# A nanobody against a Magnetococcus L,D-transpeptidase domain

The target was an L,D-transpeptidase catalytic domain-containing protein from Magnetococcus, possibly just one domain of it.

Target sequence: MSDSERIALGRRTLYQHGWQGARPALYLHGPSQQLFAYHGDGALWGRWRISTARHGFGNQDGSGCTPTGCHQLGDFIGDGEPIGMRFIGREPTGEVALTPLDPTADYITTRIIRLKGTETGINEGAGVDSFARYIYIHGTPHEAQLGQPVSHGCIRMKSAHLMTLFAGFAPGDQLYIDAGVA

Starting nanobody: QVQLQESGGGLVAAGGSLRLSCAASGNTSGILLMGWYRQAPGKERELVASIFRSGLAEYADSVKGRFTISRDNAKNTVYLAMASLKPEDTAVYYCAALKRSSSSSSSGRRPAEFYWGQGTQVTVSS

Here is the predicted structure of the unmutated complex.
Amino acid sequence: MSDSERIALGRRTLYQHGWQGARPALYLHGPSQQLFAYHGDGALWGRWRISTARHGFGNQDGSGCTPTGCHQLGDFIGDGEPIGMRFIGREPTGEVALTPLDPTADYITTRIIRLKGTETGINEGAGVDSFARYIYIHGTPHEAQLGQPVSHGCIRMKSAHLMTLFAGFAPGDQLYIDAGVA
Amino acid sequence: QVQLQESGGGLVAAGGSLRLSCAASGNTSGILLMGWYRQAPGKERELVASIFRSGLAEYADSVKGRFTISRDNAKNTVYLAMASLKPEDTAVYYCAALKRSSSSSSSGRRPAEFYWGQGTQVTVSS
């Protein structure tokens, strides 16, 4: 599948799932580990390599998988903090981590955007709730690994790309996570 | 609200260089980042390079090592130095600014919006 086909698929998928085109929207294409951002008029805004879960896609709590389907962006955390600010428990630590000291450690840096599932019984509700599972979009100092599925459920982004996304999107904006299964 | 004025486009031979400028005027408060996008006929508009107020720059893979973005914060002006130009760099280049509109209250989180220049043609002959 070409990049042009993925861009068109993302646009089509968002419209099919209720995107009305007034606000920007996000489409995550799991097989290519890419995140696509569209303006409200449908024009491409951003195309970024990202990383999802090592264990693949799934909605069960405790699975370590990245959830699927329709979401909204929830809480935006980290306004005012420098790029690379490390977070623990959604709180800034005061430490800026631009390069990883421990190559195996899971670092949450720069900004956090929490995800809210909107499909009751699939990604919202007991046992399958993306928000209750603490699924985020967040930055990482492990930027060389982007494009490989290496997280524990969250969506990892290069910090500079996340800063652009964080600035241009708002709580309630749509995200569709496409695992790519037929 | 904010106006973006591009200059510096034109025709250049392959291997040549150009320098684009974009000056922001009008209401320039709240500009978080400025940059360049390009669109060739029949293709999606794509990011070329962007730079935050801090000086942090990002580049598309296709231009990395050949293009340099810089910013004069005092003049609200961004520059794109393009070297080793290739025919595939031929496109309309648009200046963009990502700007928050209101500064007065932190009355809830408001998203920034993109503002666009009119575009300047860059043509690289083979």
């Amino acid at each position: 599948m070409s990049d042009s086909e993925r861009i068109a698929l993302g646009r089509r998928t968002l419209y099919q799932h209720g995107w009305q085109g007034a606000r920007p929207a996000l489409y995550l294409h799991g097989p290519s580990q890419q995140l696509f951002a569209y303006h409200g008029d449908g024009a491409l805004w951003g195309r970024w390599r990202i990383s999802t879960a090592r264990h693949g896609f799934g909605n069960q709590d405790g699975s370590g998988c990245t959830p699927t389907g329709c979401h909204q962006l929830g809480d935006f955390i980290g306004d005012g903090e420098p790029i690379g600010m490390r977070f623990i428990g959604r709180e800034p630590t005061g430490e800026v981590a631009l390069t990883p000291l421990d190559p195996t450690a899971d670092y949450i840096t720069t900004r956090i955007i929490r995800l809210k599932g909107t499909e009751t019984g699939i990604n919202e509700g007991a046992g399958v709730d993306s928000f209750a599972r603490y699924i985020y979009i967040h930055g990482t100092p492990h930027e060389a690994q982007l494009g490989q599925p290496v997280s524990h459920g969250c969506i990892r982004m290069k910090s500079a790309h996340l800063m652009t996304l964080f600035a241009g999107f708002a709580p309630g904006d749509q995200l569709y996570i496409d695992a790519g299964v037929a | 609200q904010v106006q973006l004025q591009e200059s510096g486009g034109g025709l250049v031979a392959a291997g040549g260089s150009l320098r684009l400028s974009c000056a922001a005027s009008g209401n320039t408060s709240g500009i978080l980042l400025m940059g360049w996008y390009r669109q060739a006929p029949g293709k999606e508009r794509e990011l070329v390079a962007s730079i935050f107020r801090s000086g942090l720059a990002e580049y598309a893979d296709s231009v990395k090592g050949r293009f340099t973005i810089s910013r004069d914060n005092a003049k609200n002006t961004v520059y794109l130095a393009m070297a080793s130009l290739k025919p595939e760099d031929t496109a309309v280049y648009y200046c963009a600014a990502l700007k928050r509109s209101s500064s007065s209250s932190s009355s809830g989180r408001r998203p920034a919006e993109f503002y666009w220049g009119q575009g300047t043609q860059v043509t690289v002959s083979s």

The site centred on the target's helical stretch from A160 to G168, with strand residues W45 and F76 and loop residues R23, H39 and K158 around it. Numbering runs sequentially along each chain, not by an antibody scheme. All structures and binding effects here were computed, and none was measured.

## 1. G108->Q

Against the starting nanobody, G108->Q was predicted to bind better, and it became the working design. Neither residue at this CDR3 position made a lasting target contact, so any benefit was presumably indirect. Elsewhere, binder F52 gained target A167 and binder L98 gained target W45 and G168, while binder D61 lost its salt bridge and A112 its backbone hydrogen bond.

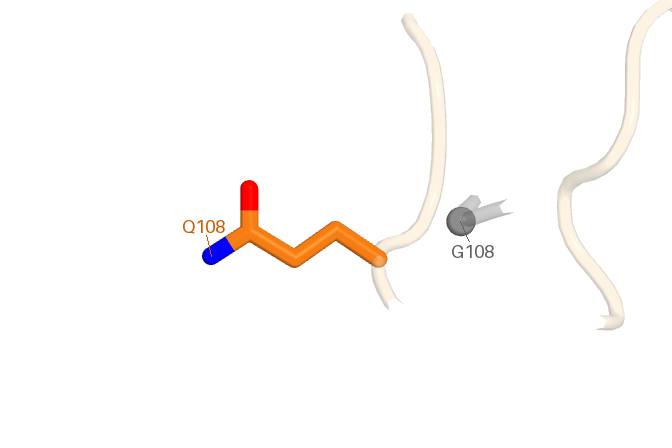
G108->Q, with the old side chain gray and the new one orange; target residues, blue in close-ups, are too distant to appear. The close-ups each come from a single predicted structure, whose polar contacts are dashed; a bond that most other predictions lack is treated as absent in the text.

## 2. F52->I, E58->N, R100->F

This variant probably bound far worse, and the model could not place it reliably. In CDR2, F52 had covered target M163, T164 and A167, while E58 paired with target K158 and hydrogen-bonded to H161. In CDR3, R100 had bonded to the target's A167 backbone. Removing a ring and both charges together may have stripped away too much anchorage.

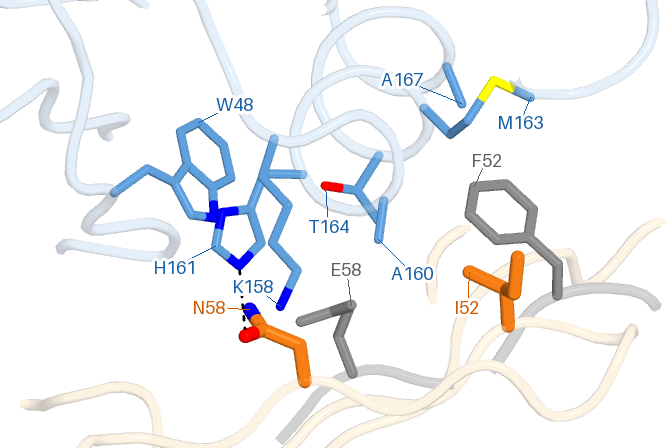
E58->N and F52->I near target K158, H161, M163, T164 and A167.

## 3. L32->M, L33->I, L98->F

Predicted affinity after these changes was lower. In CDR1, M32 and I33 sat more firmly against target A167 and T164, respectively. However, F98 in CDR3 kept target W45 while trading A167 and G168 for T164, and binder F52 lost A167. The extra bulk may have disturbed the fit against the helix.

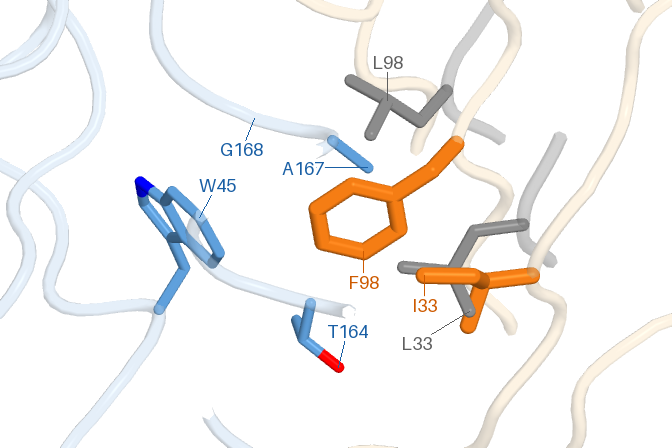
L98->F and L33->I beside target W45, T164, A167 and G168.

## 4. L33->K, L98->Y, F114->S

For binding, this set was predicted to be highly detrimental, and no dependable pose emerged. L33 had grazed target T164, L98 had lain against W45, A167 and G168, and F114 against H39. A charge and a larger ring may have suited the helix face poorly, though no single change could be blamed.

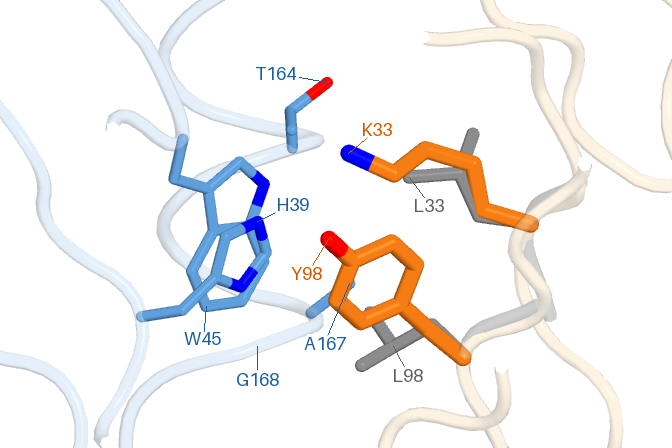
L98->Y and L33->K, laid onto the earlier pose, near target H39, W45, T164, A167 and G168.

## 5. L33->I, S50->V, L98->I

With these changes, modelled binding was worse. I33 reached target T164 and A167, and V50 in CDR2 brushed T164, where serine had made no contact. But I98 lost target G168, and binder F52 again lost A167. Added hydrophobic contact was not enough, perhaps because the branched side chains fitted less well than the leucines.

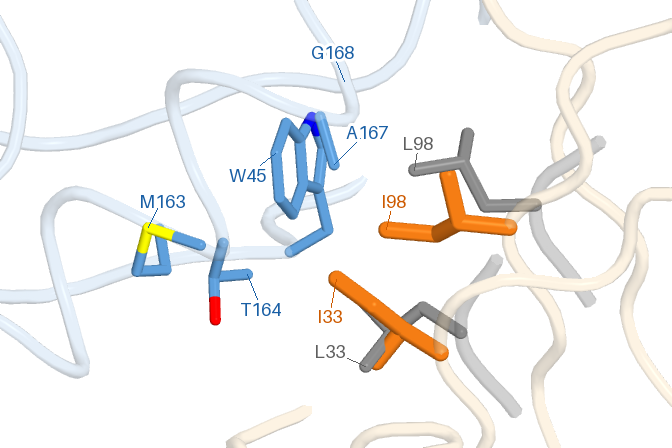
L98->I and L33->I near target W45, T164, A167 and G168.

## 6. S107->G, Q108->R, F114->I

Compared with the working design, this CDR3 trio was computed to bind far worse. Positions 107 and 108 stayed clear of the target, I114 met target H39 as phenylalanine had, and binder L32 gained A167. These contacts did not explain the drop.

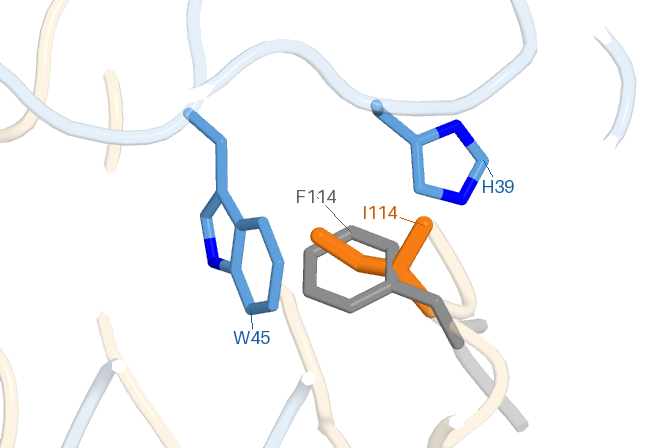
F114->I beside target H39 and W45.

## 7. L56->I, R109->H, P111->A

The model suggested that this variant bound worse. L56 in CDR2 had nestled among target I83, A160 and M163, whereas isoleucine only skimmed I83. H109 retained arginine's contacts with target F76, F166 and P171 but lost the D79 salt bridge, and A111 exchanged target R23 and A170 for F169. New hydrogen bonds to the target backbone apparently did not compensate.

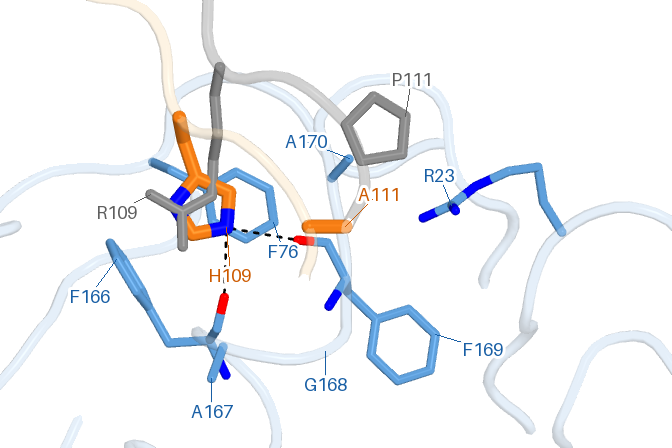
R109->H and P111->A near target R23, F76, F166, F169 and A170.

## 8. S50->Y, L56->G, R109->L

Computed affinity fell with these changes, and the pose shifted. Y50 gained a hydrogen bond to the target's A160 backbone and leaned on T164. Glycine, however, vacated L56's hydrophobic patch, L109 kept only a glancing contact with target D79, and binder L98 left W45 and A167. The lost packing probably outweighed the tyrosine's contribution.

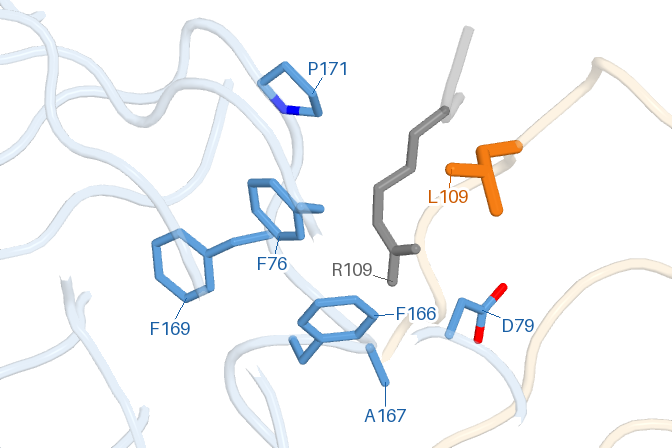
R109->L near target F76, D79, F166 and P171.

## 9. A112->V

On its own, A112->V was predicted to be strongly detrimental. Valine kept alanine's contact with target G168 and added a backbone hydrogen bond to R23, but binder P111 lost R23 and A170, and W116 lost H39. In this version of CDR3, the larger side chain may have displaced its neighbours.

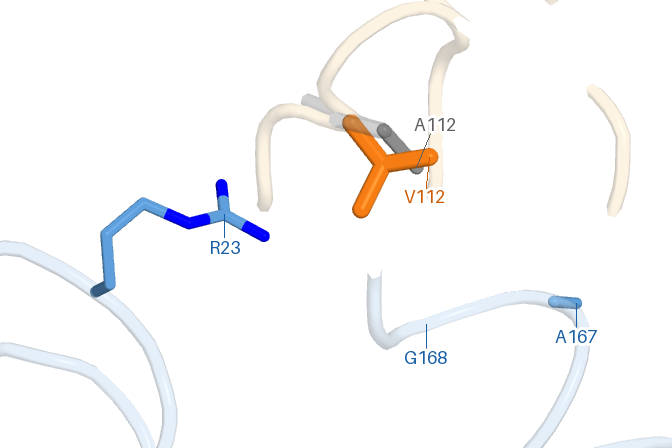
A112->V beside target R23, A167 and G168.

## 10. K99->A, S107->G, F114->E

Under these changes, predicted binding improved, and they entered the working design. Positions 99 and 107 were out of contact before and after. E114 hydrogen-bonded to target H39, which phenylalanine had simply rested against. In the framework, Y37 moved from target W45 to H39, and R45 formed a salt bridge with target D41. This polar network plausibly helped, although the glutamate was never tested alone.

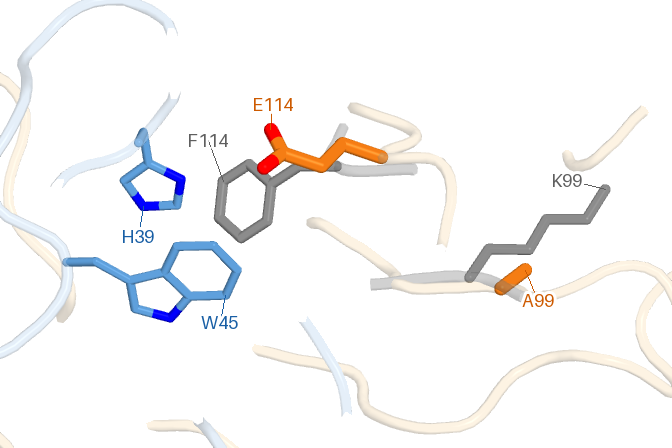
F114->E and K99->A, with target H39 and W45.

## 11. F52->L, Q108->G, A112->G

This variant was expected to bind far worse. L52 held target M163 but no longer reached T164 or A167, and binder L56 lost M163. G108 made no contact, like the glutamine, while G112 only grazed target A167. Binder R100 swapped its backbone bond for a salt bridge to target D79. Poorer coverage of the helix and a more flexible CDR3 were both plausible causes.

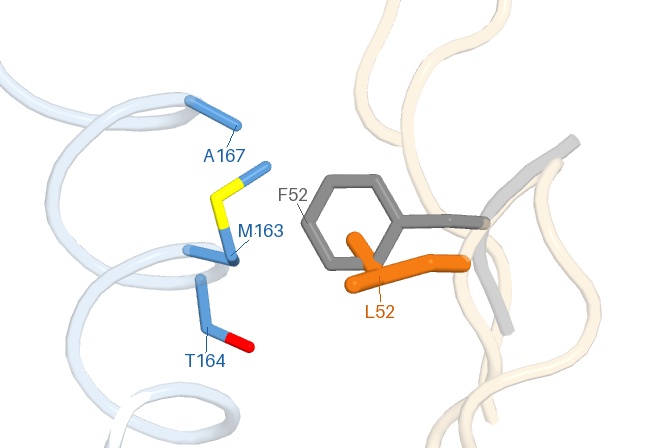
F52->L beside target M163, T164 and A167.

## 12. L33->V, L56->P, R109->I

Predicted affinity dropped sharply with this set, and the complex could not be modelled with confidence. L33 had been marginal, but L56 had covered target I83, A160 and M163, and R109 had engaged F76, D79 and F166. Proline at 56 may have both uncovered that patch and distorted CDR2.

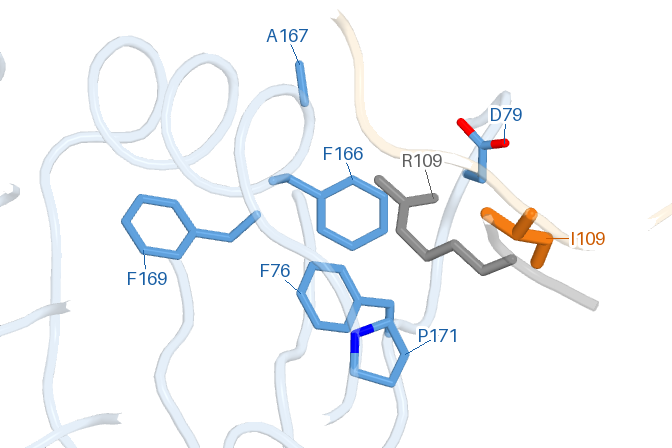
R109->I near target F76, D79 and F166.

## 13. S29->F

In the prediction, S29->F was about neutral, and it was not kept. Neither side chain at this CDR1 position engaged the target, so the ring seemingly had nothing to bury itself against.

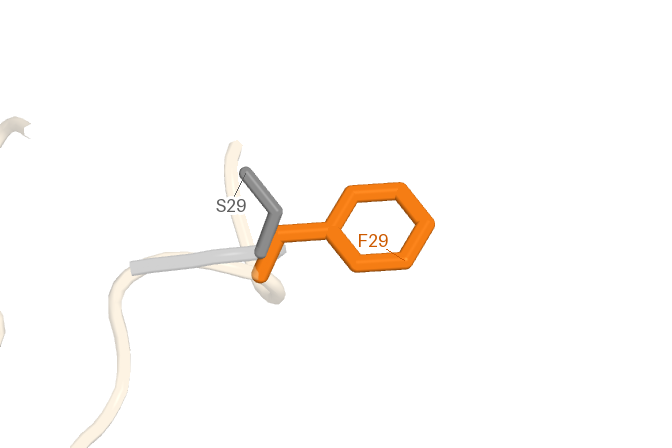
S29->F, with no target residue near enough to draw.

## 14. G30->N, L32->D, R109->P

With these changes, computed binding was better, and all were carried forward. Position 30 stayed out of contact, and D32 gave up leucine's light touch on target A167. P109 lost the D79 salt bridge and F166 backbone bond but lay against target F76 and P171. Binder Q108 now met target D75 and hydrogen-bonded to the F76 backbone. Proline may have shaped the loop as histidine, leucine and isoleucine could not, though the CDR1 changes may also have contributed. The gain came despite binder K64 approaching the like-charged target K158.

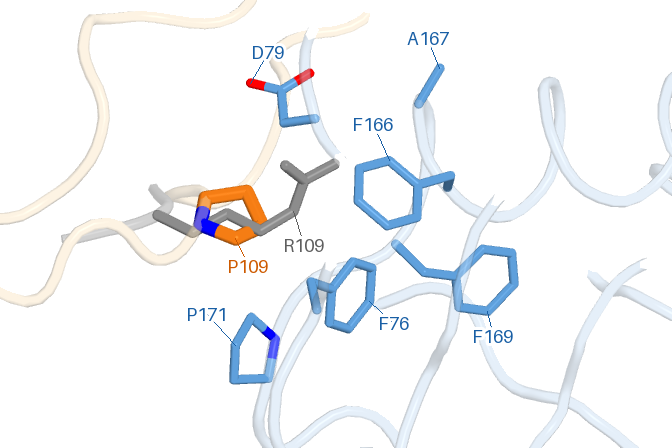
R109->P near target F76, D79, F166 and P171.

## 15. A112->V

Against the updated working design, A112->V was predicted to bind about equally, and alanine stayed. Valine contacted target G168, where alanine had skimmed R23 and A167, and binder L98 lost A167. Binder P111 kept its contacts this time, suggesting that the altered loop tolerated a change that was costly in round 9.

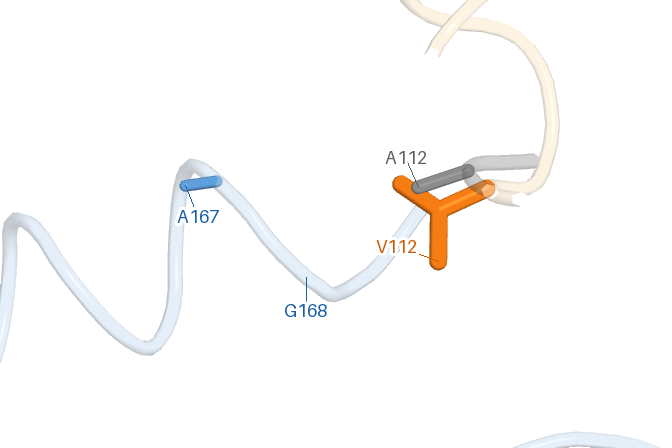
A112->V beside target A167 and G168.

## What this target wants

The best design came from round 14, with a confidently modelled interface and far better predicted binding than the start. It carried G30->N, L32->D, K99->A, S107->G, G108->Q, R109->P and F114->E.

Final nanobody: QVQLQESGGGLVAAGGSLRLSCAASGNTSNIDLMGWYRQAPGKERELVASIFRSGLAEYADSVKGRFTISRDNAKNTVYLAMASLKPEDTAVYYCAALARSSSSSSGQPRPAEEYWGQGTQVTVSS

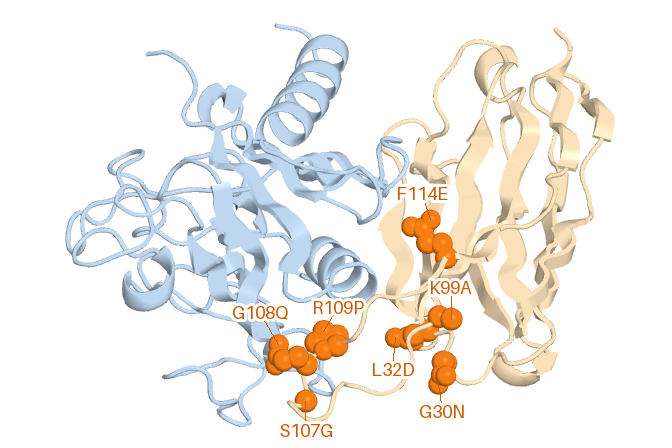
The final complex, with the target pale blue, the binder pale orange and side chains that differ from the start as orange spheres.

The predictions favored hydrophobic cover for the target's helix: an aromatic at binder 52 over M163 and A167, leucine at 56 against I83, A160 and M163, and leucine at 98 against W45 and A167. Polar partners surrounded that core, with binder E58 at target K158 and H161, E114 and Y37 at H39, E44 at R11, R45 at D41, and R100 at the F166 and A167 backbone. In CDR3, the favored arrangement put Q108 and P109 against target F76 and P171, and P111 against R23 and A170.

The predictions argued against replacing binder L33, F52, L56 or L98, although these were only changed in combinations. They gave no reason to enlarge A112 or to add a hydrophobic ring at 29, away from the interface.